# Shaping a nanobody interface, mutation by mutation

The target is a pyridoxamine 5'-phosphate oxidase N-terminal domain-containing protein from Eubacteriales: MKNLENVKKLFQDRESVKIFSTVSKEGEIHSIVAGSIMVIDDDTMAVAEVFMNTTCANLENNNKAALLAVKGMESYLVNATMQKRHTDGQLYDNVAKQFAAMNMQIKSVITFTIDKIYDESAGPNGGKQLF

The starting binder is a 123-residue nanobody: QVQLQESGGGLVQAGGSLRLSCTTSGLTFSIGIISWFRQAPGEEREFVGAISVYLGPIDYADSVKGRFTISRDNAKNTFYLQMNSLKTEDTAVYYCAAELLGSSYNEEEYDYWGQGTQVTVSS

Here is the predicted structure of the unmutated complex.
Amino acid sequence: MKNLENVKKLFQDRESVKIFSTVSKEGEIHSIVAGSIMVIDDDTMAVAEVFMNTTCANLENNNKAALLAVKGMESYLVNATMQKRHTDGQLYDNVAKQFAAMNMQIKSVITFTIDKIYDESAGPNGGKQLF
Amino acid sequence: QVQLQESGGGLVQAGGSLRLSCTTSGLTFSIGIISWFRQAPGEEREFVGAISVYLGPIDYADSVKGRFTISRDNAKNTFYLQMNSLKTEDTAVYYCAAELLGSSYNEEEYDYWGQGTQVTVSS
């Protein structure tokens, strides 16, 4: 995600709506609101697994996902591939600590390799591939 | 590599208010948590409160609950500590610190600290 500061800022904005989409074995698209979508580095996104049984079942069959952030007229889409489901280590421990402070427990932290990024903002440049 | 710089400290009367800023730069997208600490002369450093970049404020020390609020400027790489109803025992150097979500570019450094800003509360 090098040189894509606006994409990073929108995913890190707590007021943006974040949507996490996966595909079933039968090809059905499944979308959830996922406020825990995180930027890890220039190539990596993550999502905390809290209540996502269908989503995680889909990822076991098809490792492709879409991560979308929206605020007002601004929107970015990240197409990604599941990298690993973490149940220990520094990333898991840090995220688990944050959720525990909110009286929530997580099952895992799922990391994704970024494949493509699109500008989906309202306007004439919507749909433009940024990465 | 994350750099942190506090500002906004100063002299204030008891019962008054101050807002401290923590400006972050460098690889700031890796930050998961920003915490505030304080240290009075001759005392050990004391936790004040923390904010998750993704979940919002997550903890406050009992001594500051209801008086201090941590927030973030979404348009800038800046975090705030709003201190209200200040007491003389709040006098200290205030530090912000960052915890990274995963491996940093330098795997030997996971936590970063600012240089501190002095807050003095007079009676």

The target site runs from Lys8 and Gln12, across a hydrophobic stretch spanning Ile37 to Ile40, to a helix that mixes polar Asn94, Lys97 and Gln98 with nonpolar Leu91, Phe99, Ala101 and Met102.

Mutations always refer to the binder, and numbering is sequential along each chain, with no antibody scheme. Every structure and binding outcome here is computed rather than measured.

## Design 1: G32Y and I33Y

Problem: What do two tyrosines in CDR1, G32Y and I33Y, do to the starting binder?

Solution: Predicted binding is greatly reduced. Originally, binder Gly32 grazes target Gln98 and Ile33 rests against it. The variant has no reliable pose; crowding by the rings is plausible, but neither can be singled out.

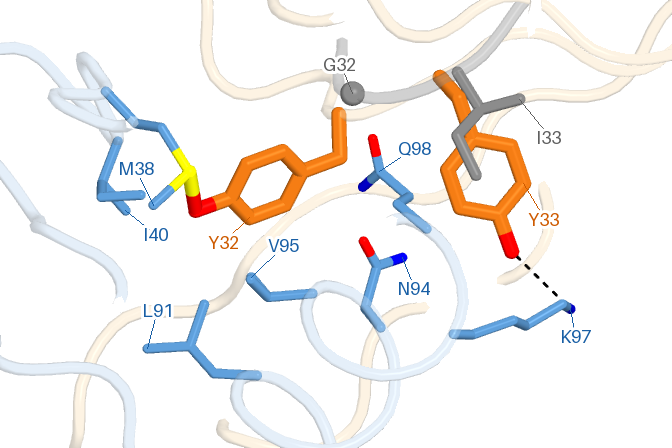
G32Y and I33Y near target Asn94 and Gln98, with old side chains gray, new ones orange and target residues blue. Dashes in these pictures mark polar contacts in a single prediction; the description keeps to bonds found in a majority of the models.

## Design 2: F29S and L100K

Problem: How does F29S in CDR1 fare alongside L100K in CDR3?

Solution: The pair is predicted to be strongly deleterious. Binder Phe29 lies against target Lys8, Val39, Ile40 and Asp41, while the backbone of binder Leu100 hydrogen-bonds to target Asn94. One mutation removes a ring and the other adds a charge, but without a dependable pose the cause stays open.

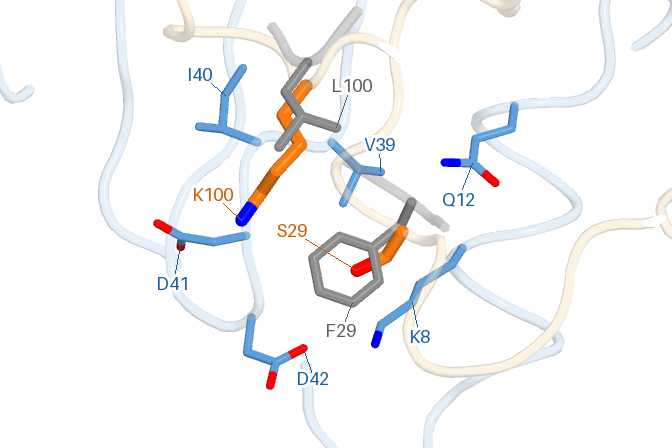
F29S and L100K, shown with target Lys8, Gln12 and Val39 through Asp42.

## Design 3: S30N and Y54S

Problem: What follows from S30N in CDR1 with Y54S in CDR2?

Solution: Predicted binding is reduced. Binder Ser30 only brushes target Ile40, whereas Tyr54 covers target Gln12, Ile37 and Met38 and hydrogen-bonds to Gln12 and the Val39 backbone. Serine probably lacks the reach to replace that tyrosine, though the new pose is uncertain and S30N may contribute.

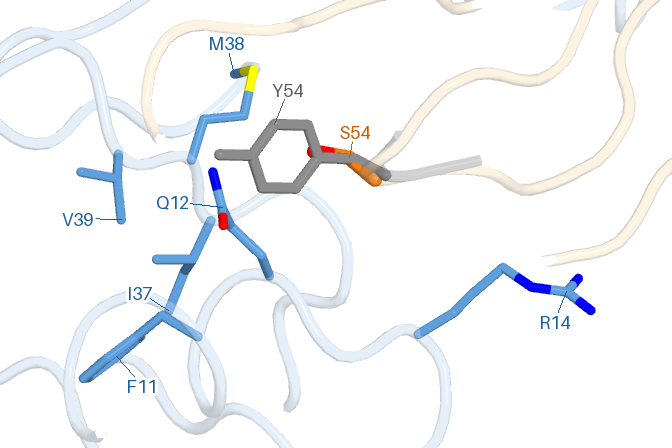
Y54S beside target Gln12, Ile37, Met38 and Val39.

## Design 4: S30D and G56Y

Problem: What if CDR1 takes S30D and CDR2 takes G56Y?

Solution: Together they are predicted to be highly deleterious. Binder Ser30 and Gly56 merely skim target Ile40 and Arg14, respectively, so lost contacts explain little, and no trustworthy pose emerges. The added charge, the added bulk or the loss of glycine's flexibility could each matter.

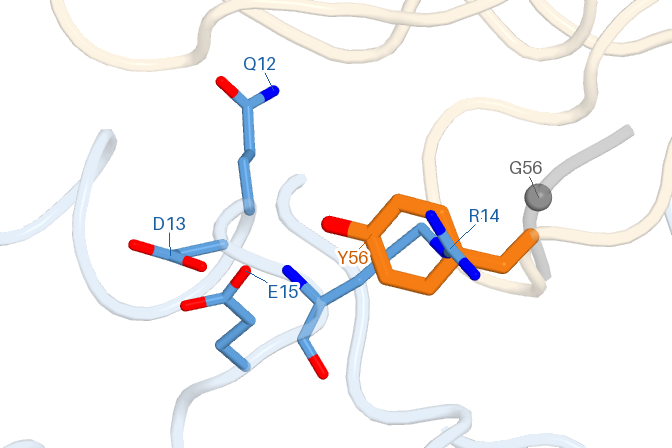
G56Y overlaid on the earlier pose, near target Gln12 through Glu15.

## Design 5: G32S

Problem: How does G32S, a small addition to CDR1, fare alone?

Solution: It is predicted to be deleterious. Binder Gly32 makes slight contact with target Gln98, and Ser32 instead hydrogen-bonds to target Asn94. That gain does not explain the decline. Perhaps the loop needs glycine's compactness or backbone freedom, which would also fit Design 1.

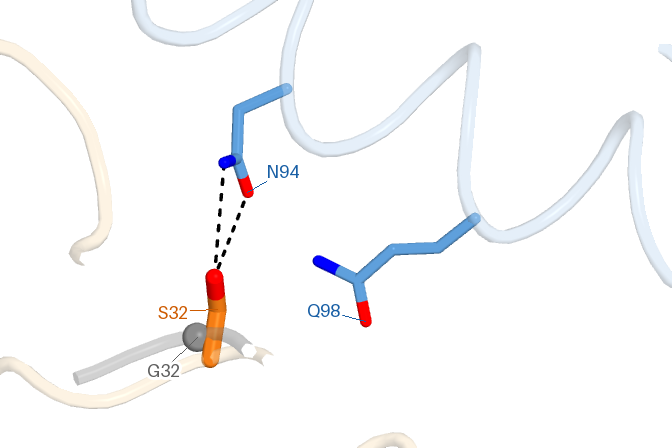
G32S with target Asn94 and Gln98.

## Design 6: F29S and Y105D

Problem: What happens when F29S is paired with Y105D in CDR3?

Solution: Predicted binding is improved, and this becomes the current lead. Binder Ser29 gives up the ring's packing and just grazes target Ile40 and Asp41, but neighboring Ser30 gains hydrogen bonds to target Gln12 and the Val39 and Ile40 backbones. Binder Asp105 brushes target Gln90, where Tyr105 had no steady contact. Meanwhile, binder Tyr54 loses its bond to target Gln12, and binder Tyr110 leaves Gln90.

A smaller residue may let CDR1 settle against the target strand, although neither mutation is isolated. The result also casts suspicion on L100K in Design 2.

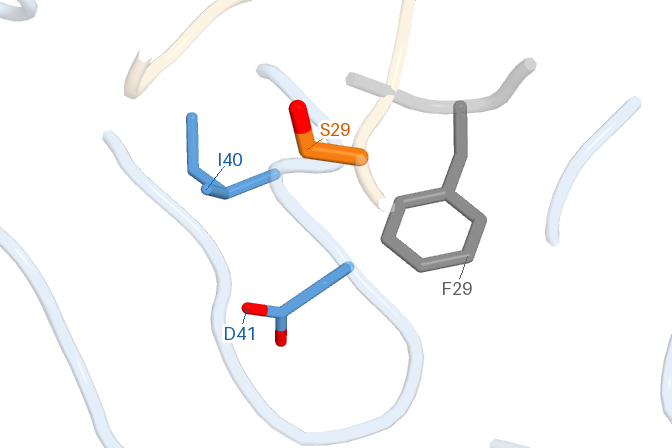
F29S near target Ile40 and Asp41, with the old binder overlaid on the new pose.

## Design 7: I58T and S104D

Problem: How does the current lead respond to I58T in CDR2 and S104D in CDR3?

Solution: Its predicted binding is sharply reduced. In the lead, binder Ile58 sits against target Ala101, and the backbone of binder Ser104 hydrogen-bonds to target Gln90. The variant cannot be placed reliably. Threonine may weaken a nonpolar contact, or aspartate may disturb CDR3.

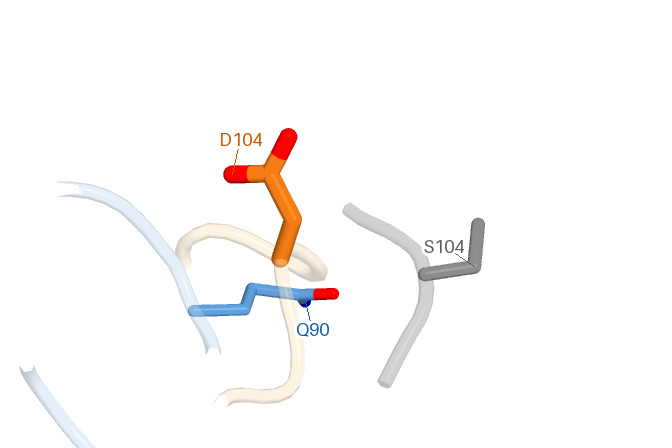
S104D superimposed on the earlier pose, beside target Gln90.

## Design 8: L101D

Problem: What is the effect of L101D in CDR3?

Solution: This mutation is predicted to be strongly deleterious. Binder Leu101 nestles among target Met38, Ile40 and Leu91, and the aspartate variant has no convincing pose. Burying a charge in that greasy patch would likely strip away its water with no compensating partner.

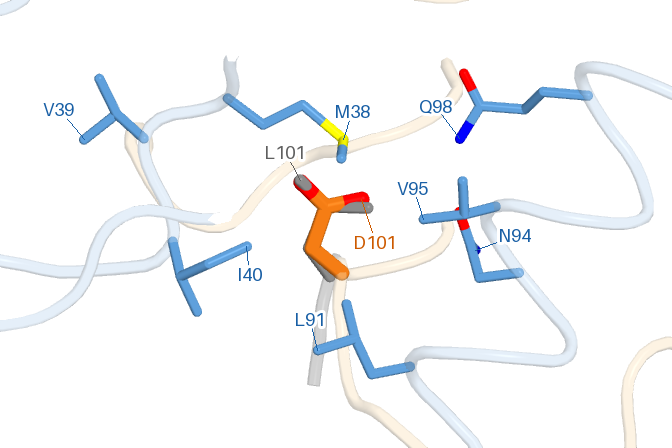
L101D overlaid on the earlier pose, among target Met38, Ile40 and Leu91.

## Design 9: I34M and S103L

Problem: What comes of combining I34M in CDR1 with S103L in CDR3?

Solution: The combination is predicted to be beneficial, and both mutations join the current lead. Binder position 34 has no steady target contact before or after. Binder Ser103 skims target Gln90, whereas Leu103 lightly touches target Gln83, His86 and Leu91. Leucine might extend the nonpolar interface, but such faint contacts cannot settle which mutation helps.

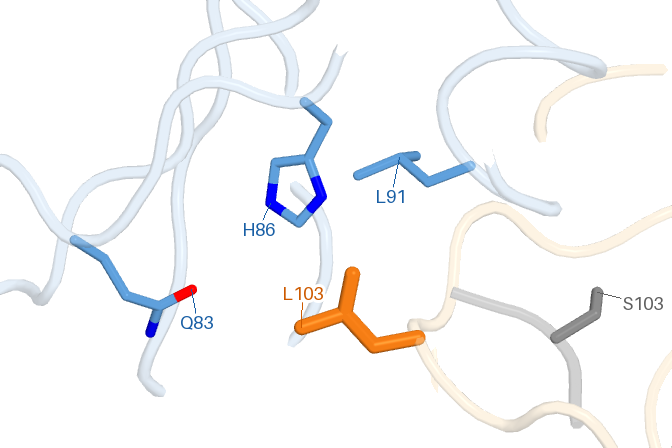
S103L near target Gln83, His86 and Leu91, with the old binder superimposed on the new pose.

## Design 10: I58L

Problem: Does moving a side-chain branch in CDR2, through I58L, matter?

Solution: Predicted binding is improved, and the mutation is carried forward. Binder Ile58 packs against only target Ala101, while Leu58 also reaches Gln98 and Met102. Branching farther from the backbone seems to suit this helix surface. Binder Tyr54 regains its hydrogen bond to target Gln12 and binder Glu99 gains one to target Asn94, though binder Ser52 loses its packing against Gln98.

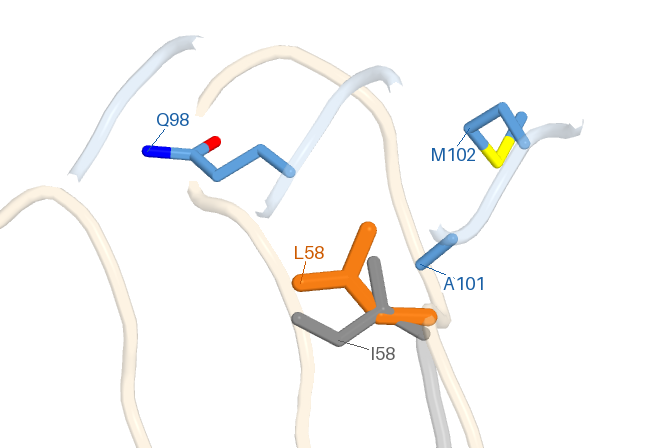
I58L facing target Gln98, Ala101 and Met102.

## Design 11: L58T

Problem: What does L58T do at the same position?

Solution: Predicted binding is greatly reduced. Binder Thr58 keeps target Ala101 but loses leucine's contacts with Gln98 and Met102. Among other shifts, binder Tyr54 drops its bond to target Gln12. Threonine appears too short and polar here, which may partly explain Design 7.

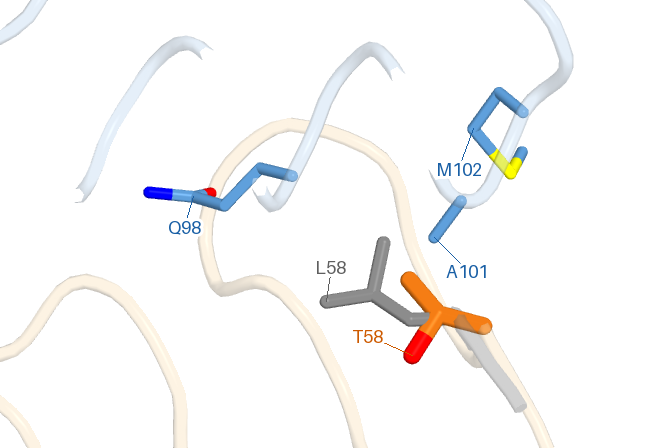
L58T alongside target Gln98, Ala101 and Met102.

## Design 12: L58I and L103S

Problem: What if L58I and L103S restore two starting residues?

Solution: The double reversal is predicted to be highly deleterious. Binder Ile58 retains target Ala101 and Met102 but loses Gln98. Binder Leu103 brushes target Ile40, Thr44, Gln83, His86, Leu91 and Thr111, while Ser103 reaches only Ile40. A regained backbone bond from binder Leu100 to target Asn94 does not compensate. Design 10 supports a cost at position 58; position 103's share is uncertain.

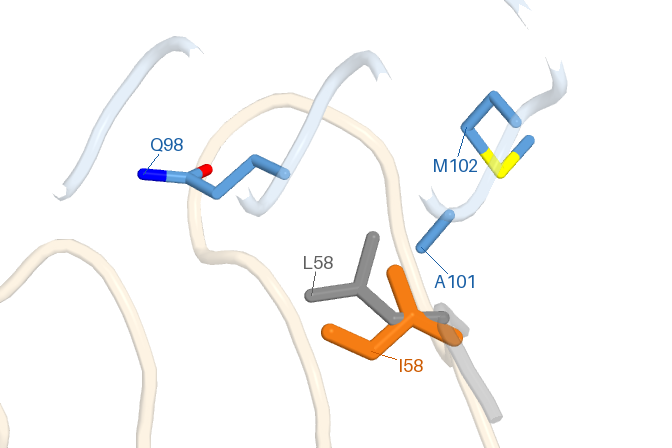
L58I next to target Gln98, Ala101 and Met102.

## Design 13: S52G

Problem: How does S52G in CDR2 affect the current lead?

Solution: Predicted binding is much reduced. Binder Ser52 hydrogen-bonds to target Gln98, which glycine hardly touches. The binder's Gly32 backbone picks up a bond to Gln98, but its Val53 and Tyr54 lose interactions with target Gln12, and its Asn74 loses a bond to the target's Lys9 backbone. The serine hydroxyl may thus help position the wider interface.

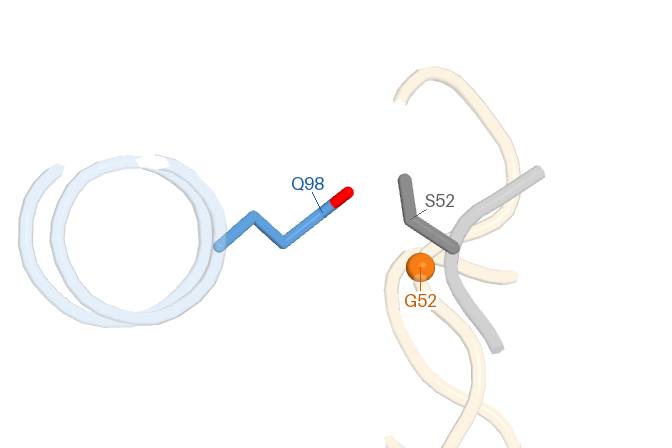
S52G beside target Gln98.

## Design 14: L101Q and L103M

Problem: What results from L101Q and L103M together in CDR3?

Solution: They are predicted to be strongly deleterious. Binder Leu101 presses against target Met38, Ile40, Leu91 and Asn94, while Leu103 makes only glancing contacts. No reliable pose remains. Polar glutamine is the likelier cause, given Design 8, but methionine cannot be cleared.

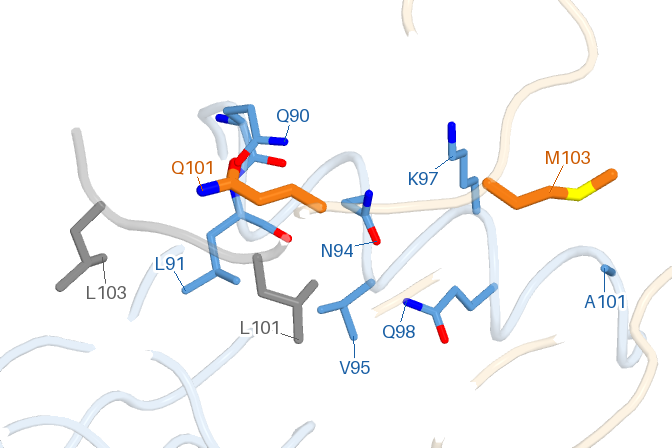
L101Q and L103M overlaid on the earlier pose, near target Leu91, Asn94 and Gln98.

## Design 15: L55P

Problem: What happens when L55P puts proline into CDR2?

Solution: Predicted binding is severely reduced. Binder Leu55 leans on target Gln98 and Phe99, and the proline variant's placement is uncertain. Proline both shortens the reach and restricts the backbone, so lost packing or a distorted loop could be responsible.

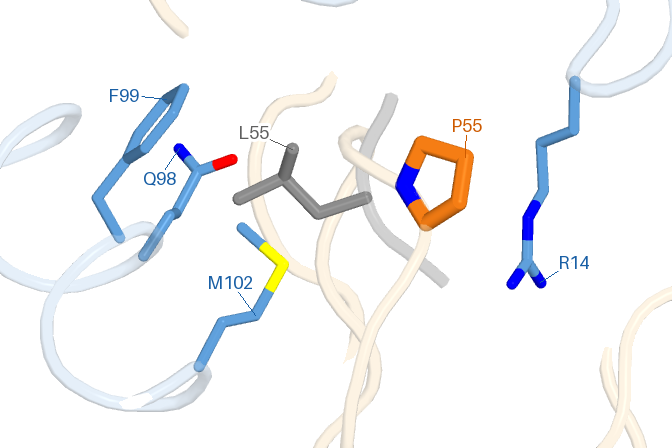
L55P with target Arg14, Gln98, Phe99 and Met102.

## Design 16: L101Y

Problem: How does an aromatic residue fare in CDR3, with L101Y?

Solution: It is predicted to be highly deleterious. Binder Tyr101 keeps leucine's partners, adds target Val95 and forms a backbone hydrogen bond with target Leu91, and binder Gly32 bonds to target Gln98. However, binder Tyr54 and Arg72 lose hydrogen bonds to target Gln12, and Tyr54 leaves target Ile37. The larger ring may gain local contacts by displacing the binder elsewhere.

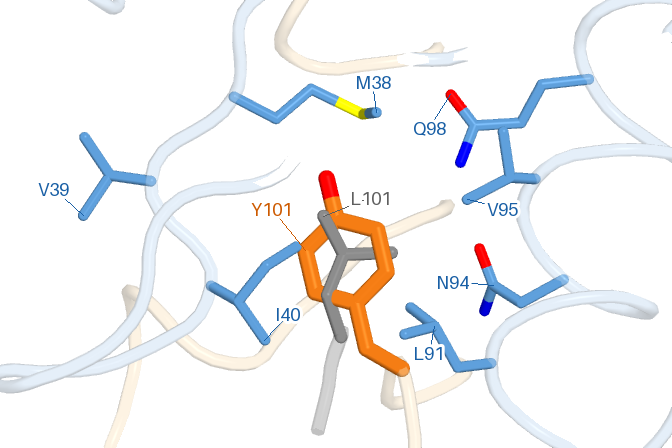
L101Y among target Met38, Ile40, Leu91, Asn94 and Val95.

## What this target wants from a binder

Design 10 is the best overall. It carries F29S, I34M, I58L, S103L and Y105D, and its predicted binding is greatly improved over the start, with a confidently modelled interface.

Its sequence is: QVQLQESGGGLVQAGGSLRLSCTTSGLTSSIGIMSWFRQAPGEEREFVGAISVYLGPLDYADSVKGRFTISRDNAKNTFYLQMNSLKTEDTAVYYCAAELLGLSDNEEEYDYWGQGTQVTVSS

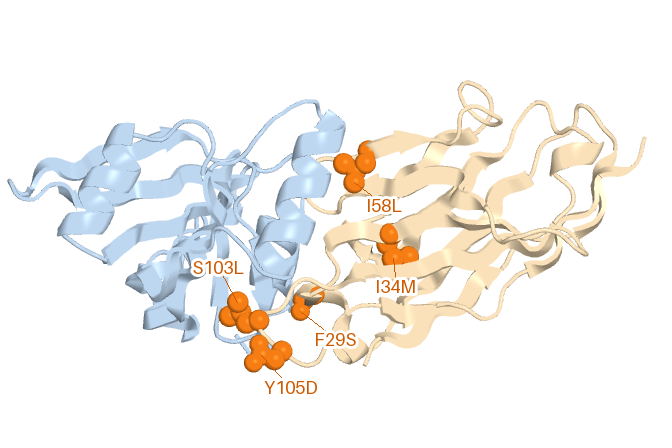
The final complex, with the target pale blue, the binder pale orange and side chains that differ from the start as orange spheres.

The predictions favor leucine at three binder positions: 101 against target Met38, Ile40 and Leu91; 55 against target Gln98 and Phe99; and 58 against target Gln98, Ala101 and Met102. They also favor glycine at 32 and a serine hydroxyl at 52 for target Gln98.

In the final model, binder Tyr54 supplies both a ring and hydrogen bonds around target Gln12 and Ile37 to Val39, and binder Glu99 forms a salt bridge with target Lys97. Binder Ser29, Met34, Leu103 and Asp105 are supported only as parts of paired mutations.

The predictions argue against charge or aromatic bulk at 101, a short polar residue at 58, proline at 55 and glycine at 52. They favor a good fit across the whole site over extra contacts in one spot.